# Shaping a minibinder for a peptidase C39 domain-containing protein

The starting design is a helical minibinder of 77 residues, set against a peptidase C39 domain-containing protein from the Microgenomates group. However plausible they seem, all structures and binding effects here are computed rather than measured.

Target sequence: MLSSQLISMKPIKQDNPLGCAVACAAFILRITYGESLNLFKNGRNKANSTGFLCKEIIAVLEQIGFKYEYKHVNGKTKKKIRRLNSIVFLRRSKRYPRGHYMVRSANNRWMDPWINFPNKEIEAGCRGRLPERPIYGILEIE

Starting binder: MATRRELILALARAMLEELARRGLSPEERRRIARKFRSEFIRKIGYGPRSGARFPPRFVRRMVRRMRAFVREAARRR

Backbone model:
């Protein structure tokens, strides 16, 4: 595996309060947040209101040519979510009232589109550990 | 030599650049993106574990074909 290809991608911040899914897709696809947003049906409205279901993220990735599926995080899938470019949905909690998406990045890190949540001056970054329990994994398949 | 993932990303980047130049609606862009998968991605296969490698000449040729594909699809709106 060519390590330079894995570490060249910068974190991508979300530009909308409920746009973490859009940023995760942008990271995987190596496109801008805005380009990613244009791939989601009703993307602008949903990024400011409801957010996105796992199946909506999968649909975007499939349109570009990457097949994904989503699964509950459990004993069988717990290691699979650590694969590069897997996406996790973190459960709703006091920390994340609406839940939160993050993506597995190079160097055993997690790219967080809003690492300084809930600061309104949104910043992205990478974490060594997930800040909340993951309940769904969005996993690349064949 | 490019991996399968690198080729797909190069094609996707080129597609998005061509779409941006054409001033197409979001719906038209999504329609063309769906056609991209069926016309290009199916031919090069799927999966993160593919061992296929592609020379730079092949990648450039595929990118050229993809840009031509977008131009043609945009004319048919």
């Amino acid at each position: 595996m060519l390590s330079s290809q894995l570490i060249s991608m910068k974190p991508i911040k979300q530009d909308n309060p409920l746009g973490c899914a859009v940023a995760c897709a942008a990271f995987i696809l190596r496109i801008t947040y805005g380009e990613s947003l244009n791939l989601f049906k009703n993307g602008r409205n949903k990024a400011n209101s409801t957010g996105f279901l796992c199946k909506e993220i999968i649909a975007v990735l499939e349109q570009i040519g990457f097949k994904y599926e989503y699964k509950h995080v459990n004993g069988k899938t717990k290691k699979k979510i650590r694969r590069l470019n897997s996406i996790v949905f973190l459960r709703r909690s006091k920390r994340y009232p609406r839940g939160h998406y993050m993506v597995r990045s190079a160097n055993n890190r997690w790219m967080d589109p809003w690492i300084n949540f809930p600061n309104k001056e949104i910043e992205a970054g990478c974490r060594g550990r997930l800040p909340e329990r993951p309940i769904y994994g969005i996993l690349e398949i064949e | 030599m490019a991996t399968r993932r690198e080729l797909i990303l190069a094609l996707a980047r080129a597609m998005l650049e061509e779409l941006a130049r054409r001033g197409l609606s979001p719906e038209e862009r999504r329609r063309i993106a769906r056609k991209f998968r069926s016309e290009f991605i199916r031919k090069i296969g799927y999966g993160p574990r593919s061992g296929a490698r592609f020379p730079p000449r092949f990648v450039r040729r595929m990118v050229r074909r993809m840009r031509a594909f977008v131009r043609e699809a945009a004319r048919r709106r």

The binder's first helix lies across a largely nonpolar patch. Its R5, I8 and L9 meet target F66, L9 also reaches target L29 and R30, and L16 rests on target I31. R5 forms a salt bridge with target E140 as well. From the second helix, binder R34, F36 and I41 lean on target Q63, I64 and G65, respectively. In the following loop, binder Y46 touches target G65 and K67, P48 touches target E140, and R49 sits near the similarly charged target R83.

Each step makes one or more replacements in the template, meaning the best binder so far, and is judged against it.

## Step 1: I41V/M66A

Problem: Tell me if I41V/M66A compromises predicted binding.

Solution: No, predicted binding is intact. In the second helix, valine only grazes target I64 and G65, where isoleucine rested against G65. Position 66, in the third helix, has no lasting contact with either side chain. Binder R37 gains contact with target Q63 while F36 loses target I64, so the small shifts may cancel. The template is unchanged.

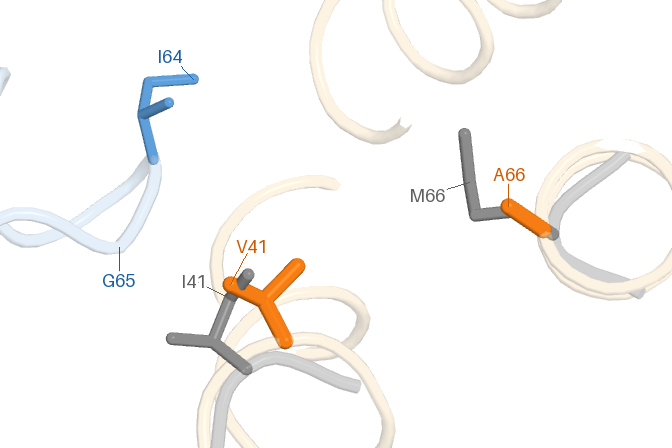
The I41V/M66A variant near target I64 and G65, with old side chains in gray, new ones in orange and target residues in blue. The close-ups each come from a single predicted structure, whose polar contacts are dashed; some don't hold up in repeat predictions, and the text doesn't count them.

## Step 2: R29I

Problem: Does R29I strengthen how the binder holds onto the target?

Solution: Yes, predicted binding is far stronger. The arginine in the second helix hardly reaches target N38, whereas isoleucine settles against it. Binder L16 also picks up target E35. A compact, branched side chain probably fits this helical surface better than a long, flexible, charged one. R29I joins the template.

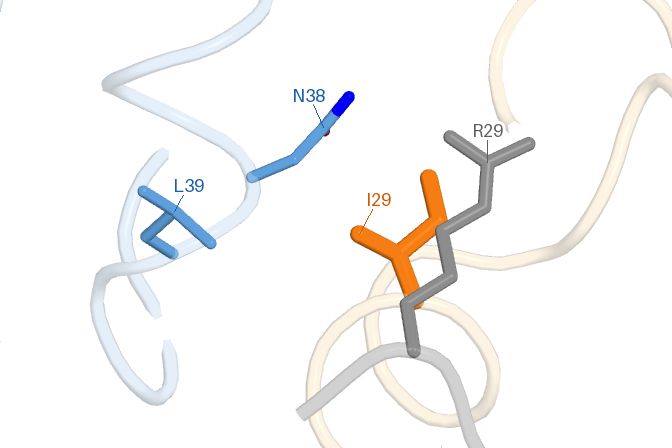
R29I beside target N38 and L39.

## Step 3: I8L

Problem: Does I8L confer improved recognition of the target?

Solution: No, predicted recognition is essentially unaffected. Isoleucine in the first helix touches target I64 and F66, and leucine keeps only F66. The two are equally large and similarly hydrophobic, which may be why the different branching matters little. The template keeps I8.

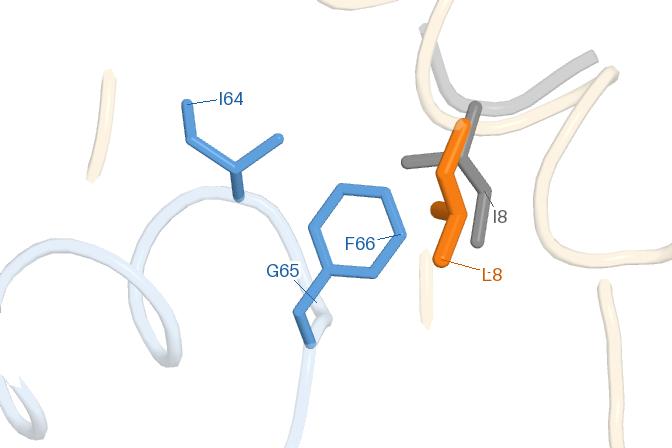
I8L with target I64, G65 and F66.

## Step 4: R37H

Problem: I need a binder at least as good as the template. Does the R37H variant clear that bar?

Solution: Yes, it is predicted to surpass it. This second-helix arginine forms a salt bridge with target E62 and lies against Q63. Histidine keeps the Q63 contact and hydrogen-bonds to the backbone of E62 instead.

Elsewhere, binder R4 gains a hydrogen bond to the backbone of target G65, I8 reaches G65, and I41 reaches target I64. The shorter side chain may let both helices seat more closely, outweighing the lost charge pair. R37H is carried forward.

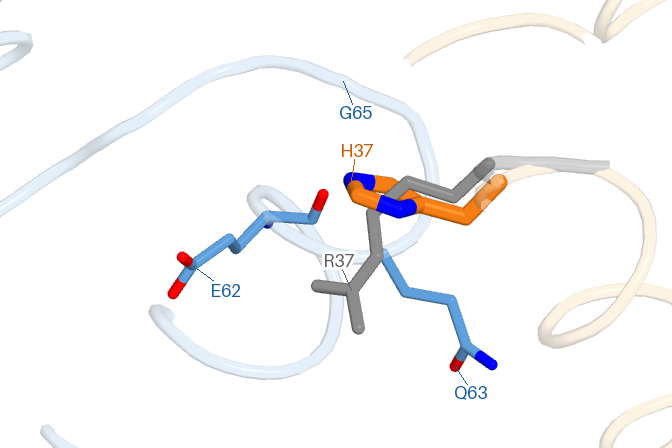
R37H with target E62, Q63 and G65.

## Step 5: A12L/R34V

Problem: In terms of binding, is the A12L/R34V variant an improvement or a regression over the template?

Solution: A predicted improvement. Alanine at position 12 of the first helix scarcely touches target I64, while leucine nestles among target L29, I31 and I64. Position 34, in the second helix, only brushes target Q63 before and after. Filling the hydrophobic patch is a plausible explanation, but neither replacement is tested alone.

The gain comes despite several losses: binder R5 gives up its salt bridge with target E140, R13 its hydrogen bond to the backbone of target R30, and A33 its contact with target Q63. Binder R5 now lies near the positive target R30, and R49 meets target E142. Both replacements enter the template.

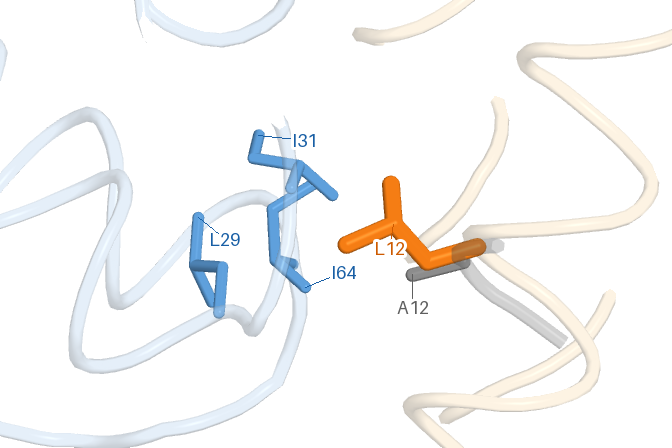
A12L among target L29, I31 and I64.

## Step 6: G47A

Problem: Could you advise me whether G47A weakens or strengthens the binder's grip on the target?

Solution: Neither, the modelled grip is essentially unchanged. Glycine and alanine both lack a lasting target contact at this loop position, and the loop seems to accept the added methyl group. Binder V34 settles against target Q63 without evident benefit. The template retains G47.

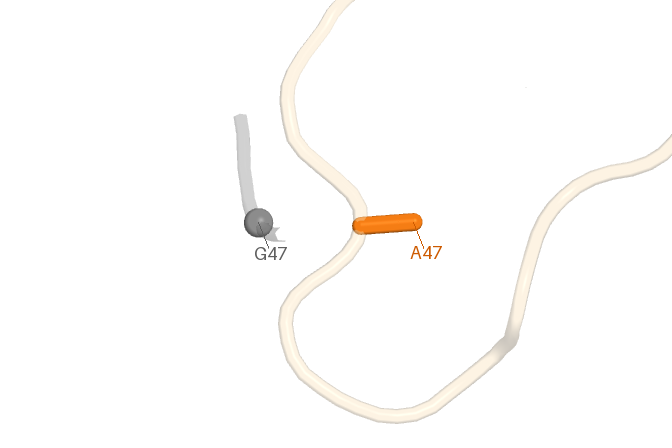
G47A, with the old binder laid onto the new pose and no target residue near enough to draw.

## Step 7: I41V

Problem: Tell me if I41V on its own compromises predicted binding.

Solution: No, it is predicted to remain intact. Valine rests on target G65 just as isoleucine does. Glycine leaves its backbone exposed, and either branched side chain appears large enough to cover it, consistent with step 1. I41 stays in the template.

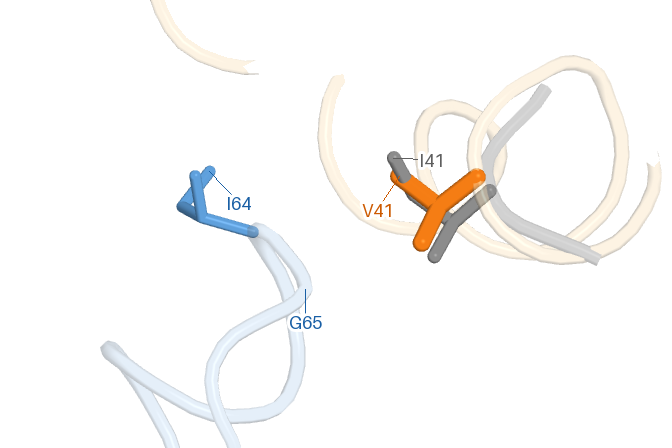
I41V next to target I64 and G65.

## Step 8: P48R

Problem: Does P48R strengthen the binder's hold on the target?

Solution: No, predicted binding stays roughly where it was. The loop proline touches target E142, but arginine finds no stable partner. A positive side chain near a glutamate does not guarantee a salt bridge, perhaps especially when the glutamate sits at the end of a chain. The replacement is not kept.

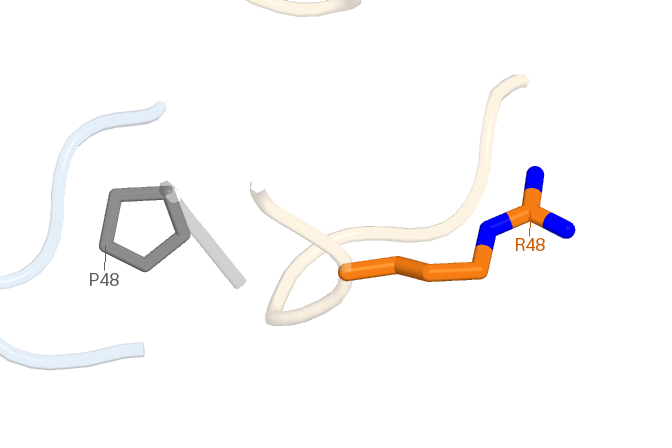
P48R, with the old binder superimposed on the new pose and no target residue within drawing range.

## Step 9: A10E

Problem: Does A10E confer improved recognition of the target?

Solution: No, computed recognition is about the same. Although position 10 lies in the first helix beside L9, neither alanine nor glutamate engages the target. A helix turns about 100 degrees per residue, so the new charge probably points away from the interface. The template keeps A10.

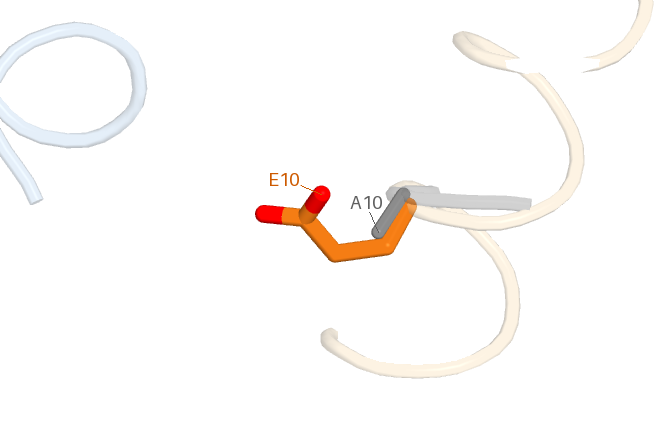
A10E, with no target residue close enough to show.

## Step 10: Y46D

Problem: I need a binder at least as good as the template. Does the Y46D variant qualify?

Solution: Yes, it is predicted to match it. The loop tyrosine lies against target K67, whereas the short aspartate holds no contact, despite a charge that could complement lysine. Binder R49 also stops resting on target E142. These loop contacts seem to contribute little. With no gain, the template stands.

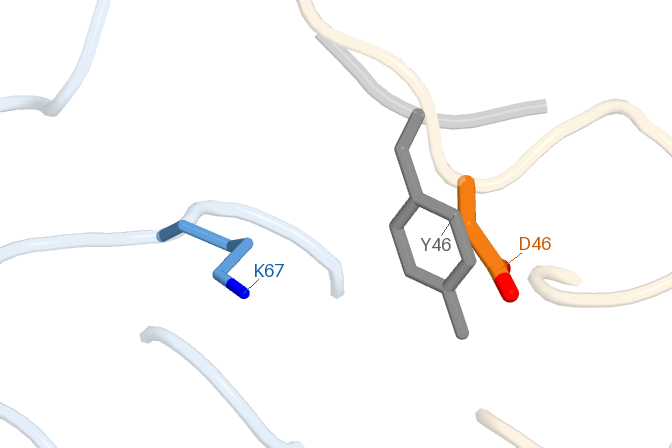
Y46D near target K67.

## Step 11: P48Y

Problem: For binding, is the P48Y variant an improvement or a regression over the template?

Solution: Neither, it is predicted to perform on par. Tyrosine loses proline's contact with target E142 and gains none of its own. Binder R49 stops leaning on E142 too, while V34 gains target Q63. Together with step 8, this suggests that the proline's contact is dispensable. P48 nevertheless remains.

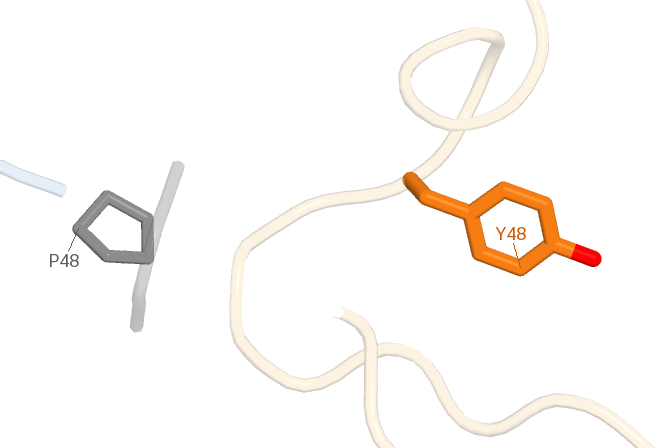
P48Y, with the old binder overlaid on the new pose and no target residue near enough to appear.

## Step 12: L9A/I41S

Problem: Could you advise me whether L9A/I41S weakens or strengthens the binder's grip?

Solution: It is predicted to weaken it greatly. Leucine in the first helix spans target L29, R30 and F66, and alanine holds none of them. In the second helix, serine merely skims target Q63, I64 and G65, where isoleucine sat against G65. Binder I8 also loses target I64 and G65.

Binder R5 moves from target R30 back to its salt bridge with E140, and H37 forms a backbone-to-backbone hydrogen bond with target Q63. These polar gains apparently cannot make up for the lost nonpolar packing, though the damage cannot be assigned to either replacement alone. Both are discarded.

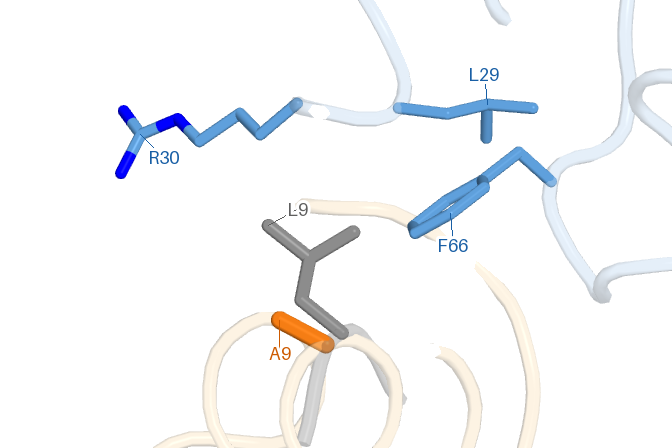
L9A facing target L29, R30 and F66.

## Step 13: L9Y

Problem: Tell me if L9Y compromises predicted binding.

Solution: No, binding is expected to hold about level. Tyrosine preserves leucine's contacts with target L29, R30 and F66 and adds a hydrogen bond to the backbone of target I28. Binder R5 loses its own bond to that backbone, leaves target R30 and pairs with E140. The site seems to accept an aliphatic or an aromatic side chain, with the hydrogen bond simply changing hands. The template keeps L9.

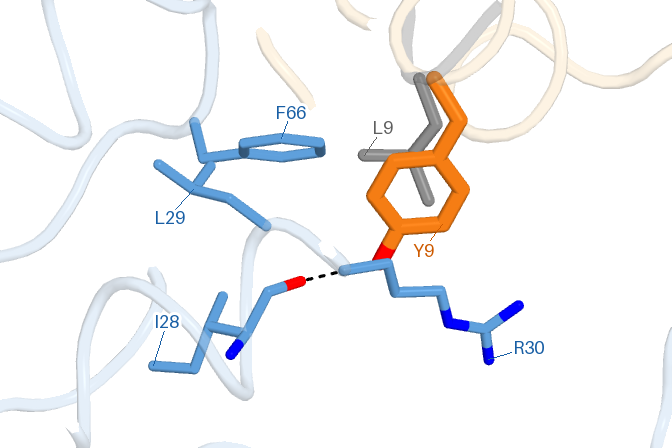
L9Y with target I28, L29, R30 and F66.

## Step 14: R5F/R49N

Problem: Does R5F/R49N strengthen how the binder holds onto the target?

Solution: No, predicted binding gets weaker. In the first helix, phenylalanine keeps arginine's contact with target F66 and removes the like-charge encounter with target R30, but its side chain cannot hydrogen-bond to the backbone of target I28. In the loop, asparagine only grazes target E142, which arginine both touches and holds by a salt bridge. Either polar loss could contribute. The template keeps both arginines.

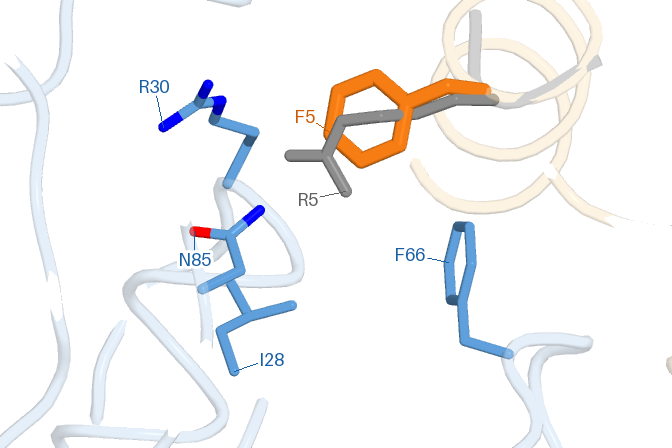
R5F amid target I28, R30, F66 and N85.

## Step 15: I8T/L9A

Problem: Does I8T/L9A confer improved recognition of the target?

Solution: No, predicted recognition is far worse. The smaller, more polar threonine keeps target I64 and F66 but loses G65. Alanine again gives up target L29, R30 and F66, and binder R5 again moves from target R30 to E140.

L9A is common to this step and step 12, which points to missing bulk at position 9 as the likely cause, although it is never tested alone. Neither replacement is adopted.

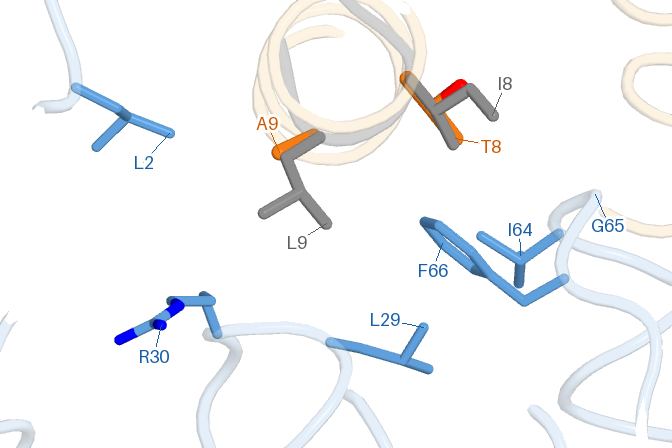
I8T/L9A opposite target L29, R30, I64, G65 and F66.

## Step 16: R49E

Problem: I need a binder at least as good as the template. Does the R49E variant clear that bar?

Solution: Yes, it matches the template in the prediction. Reversing this loop charge removes both the packing and the salt bridge with target E142, and glutamate finds no other partner. The bridge therefore appears expendable, which suggests, without proving, that R5F accounts for the decline in step 14. The template is unchanged.

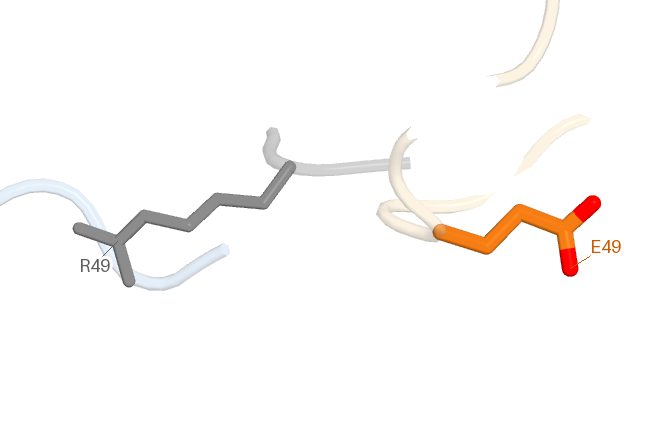
R49E, with the old binder laid over the new pose and no target residue close enough to draw.

## The resulting design

The best design is the template from step 5, carrying A12L/R29I/R34V/R37H. It is predicted to bind far better than the starting design, and its interface is modelled with confidence.

Final binder: MATRRELILALLRAMLEELARRGLSPEEIRRIAVKFHSEFIRKIGYGPRSGARFPPRFVRRMVRRMRAFVREAARRR

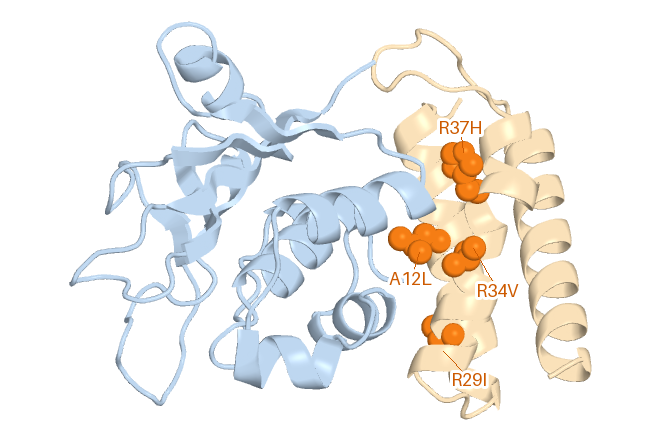
The whole final complex, with the target in pale blue, the binder in pale orange and side chains that differ from the start as orange spheres.

## What this target wants

The predictions favor broad hydrophobic coverage of target L29, I31, I64 and F66 by the binder's first helix, through positions 8, 9, 12 and 16. Position 9 appears to need a large side chain, with leucine and tyrosine both serving. Position 8 accepts isoleucine or leucine, and leucine at 12 fills out the patch, though its gain comes paired with R34V.

In the second helix, the predictions favor isoleucine over arginine at 29, against target N38, and histidine over arginine at 37, near target E62 and Q63. Isoleucine or valine at 41 covers target G65. Around this core, binder R4 and R5 hydrogen-bond to the backbone of target G65 and I28, respectively, and R13 pairs with target E35.

Binder position 10 and loop positions 46 to 49 tolerate the single replacements tried but gain nothing from them. The predictions argue against stripping the hydrogen-bonding side chain from position 5 and, most strongly, against shrinking position 9 together with 8 or 41.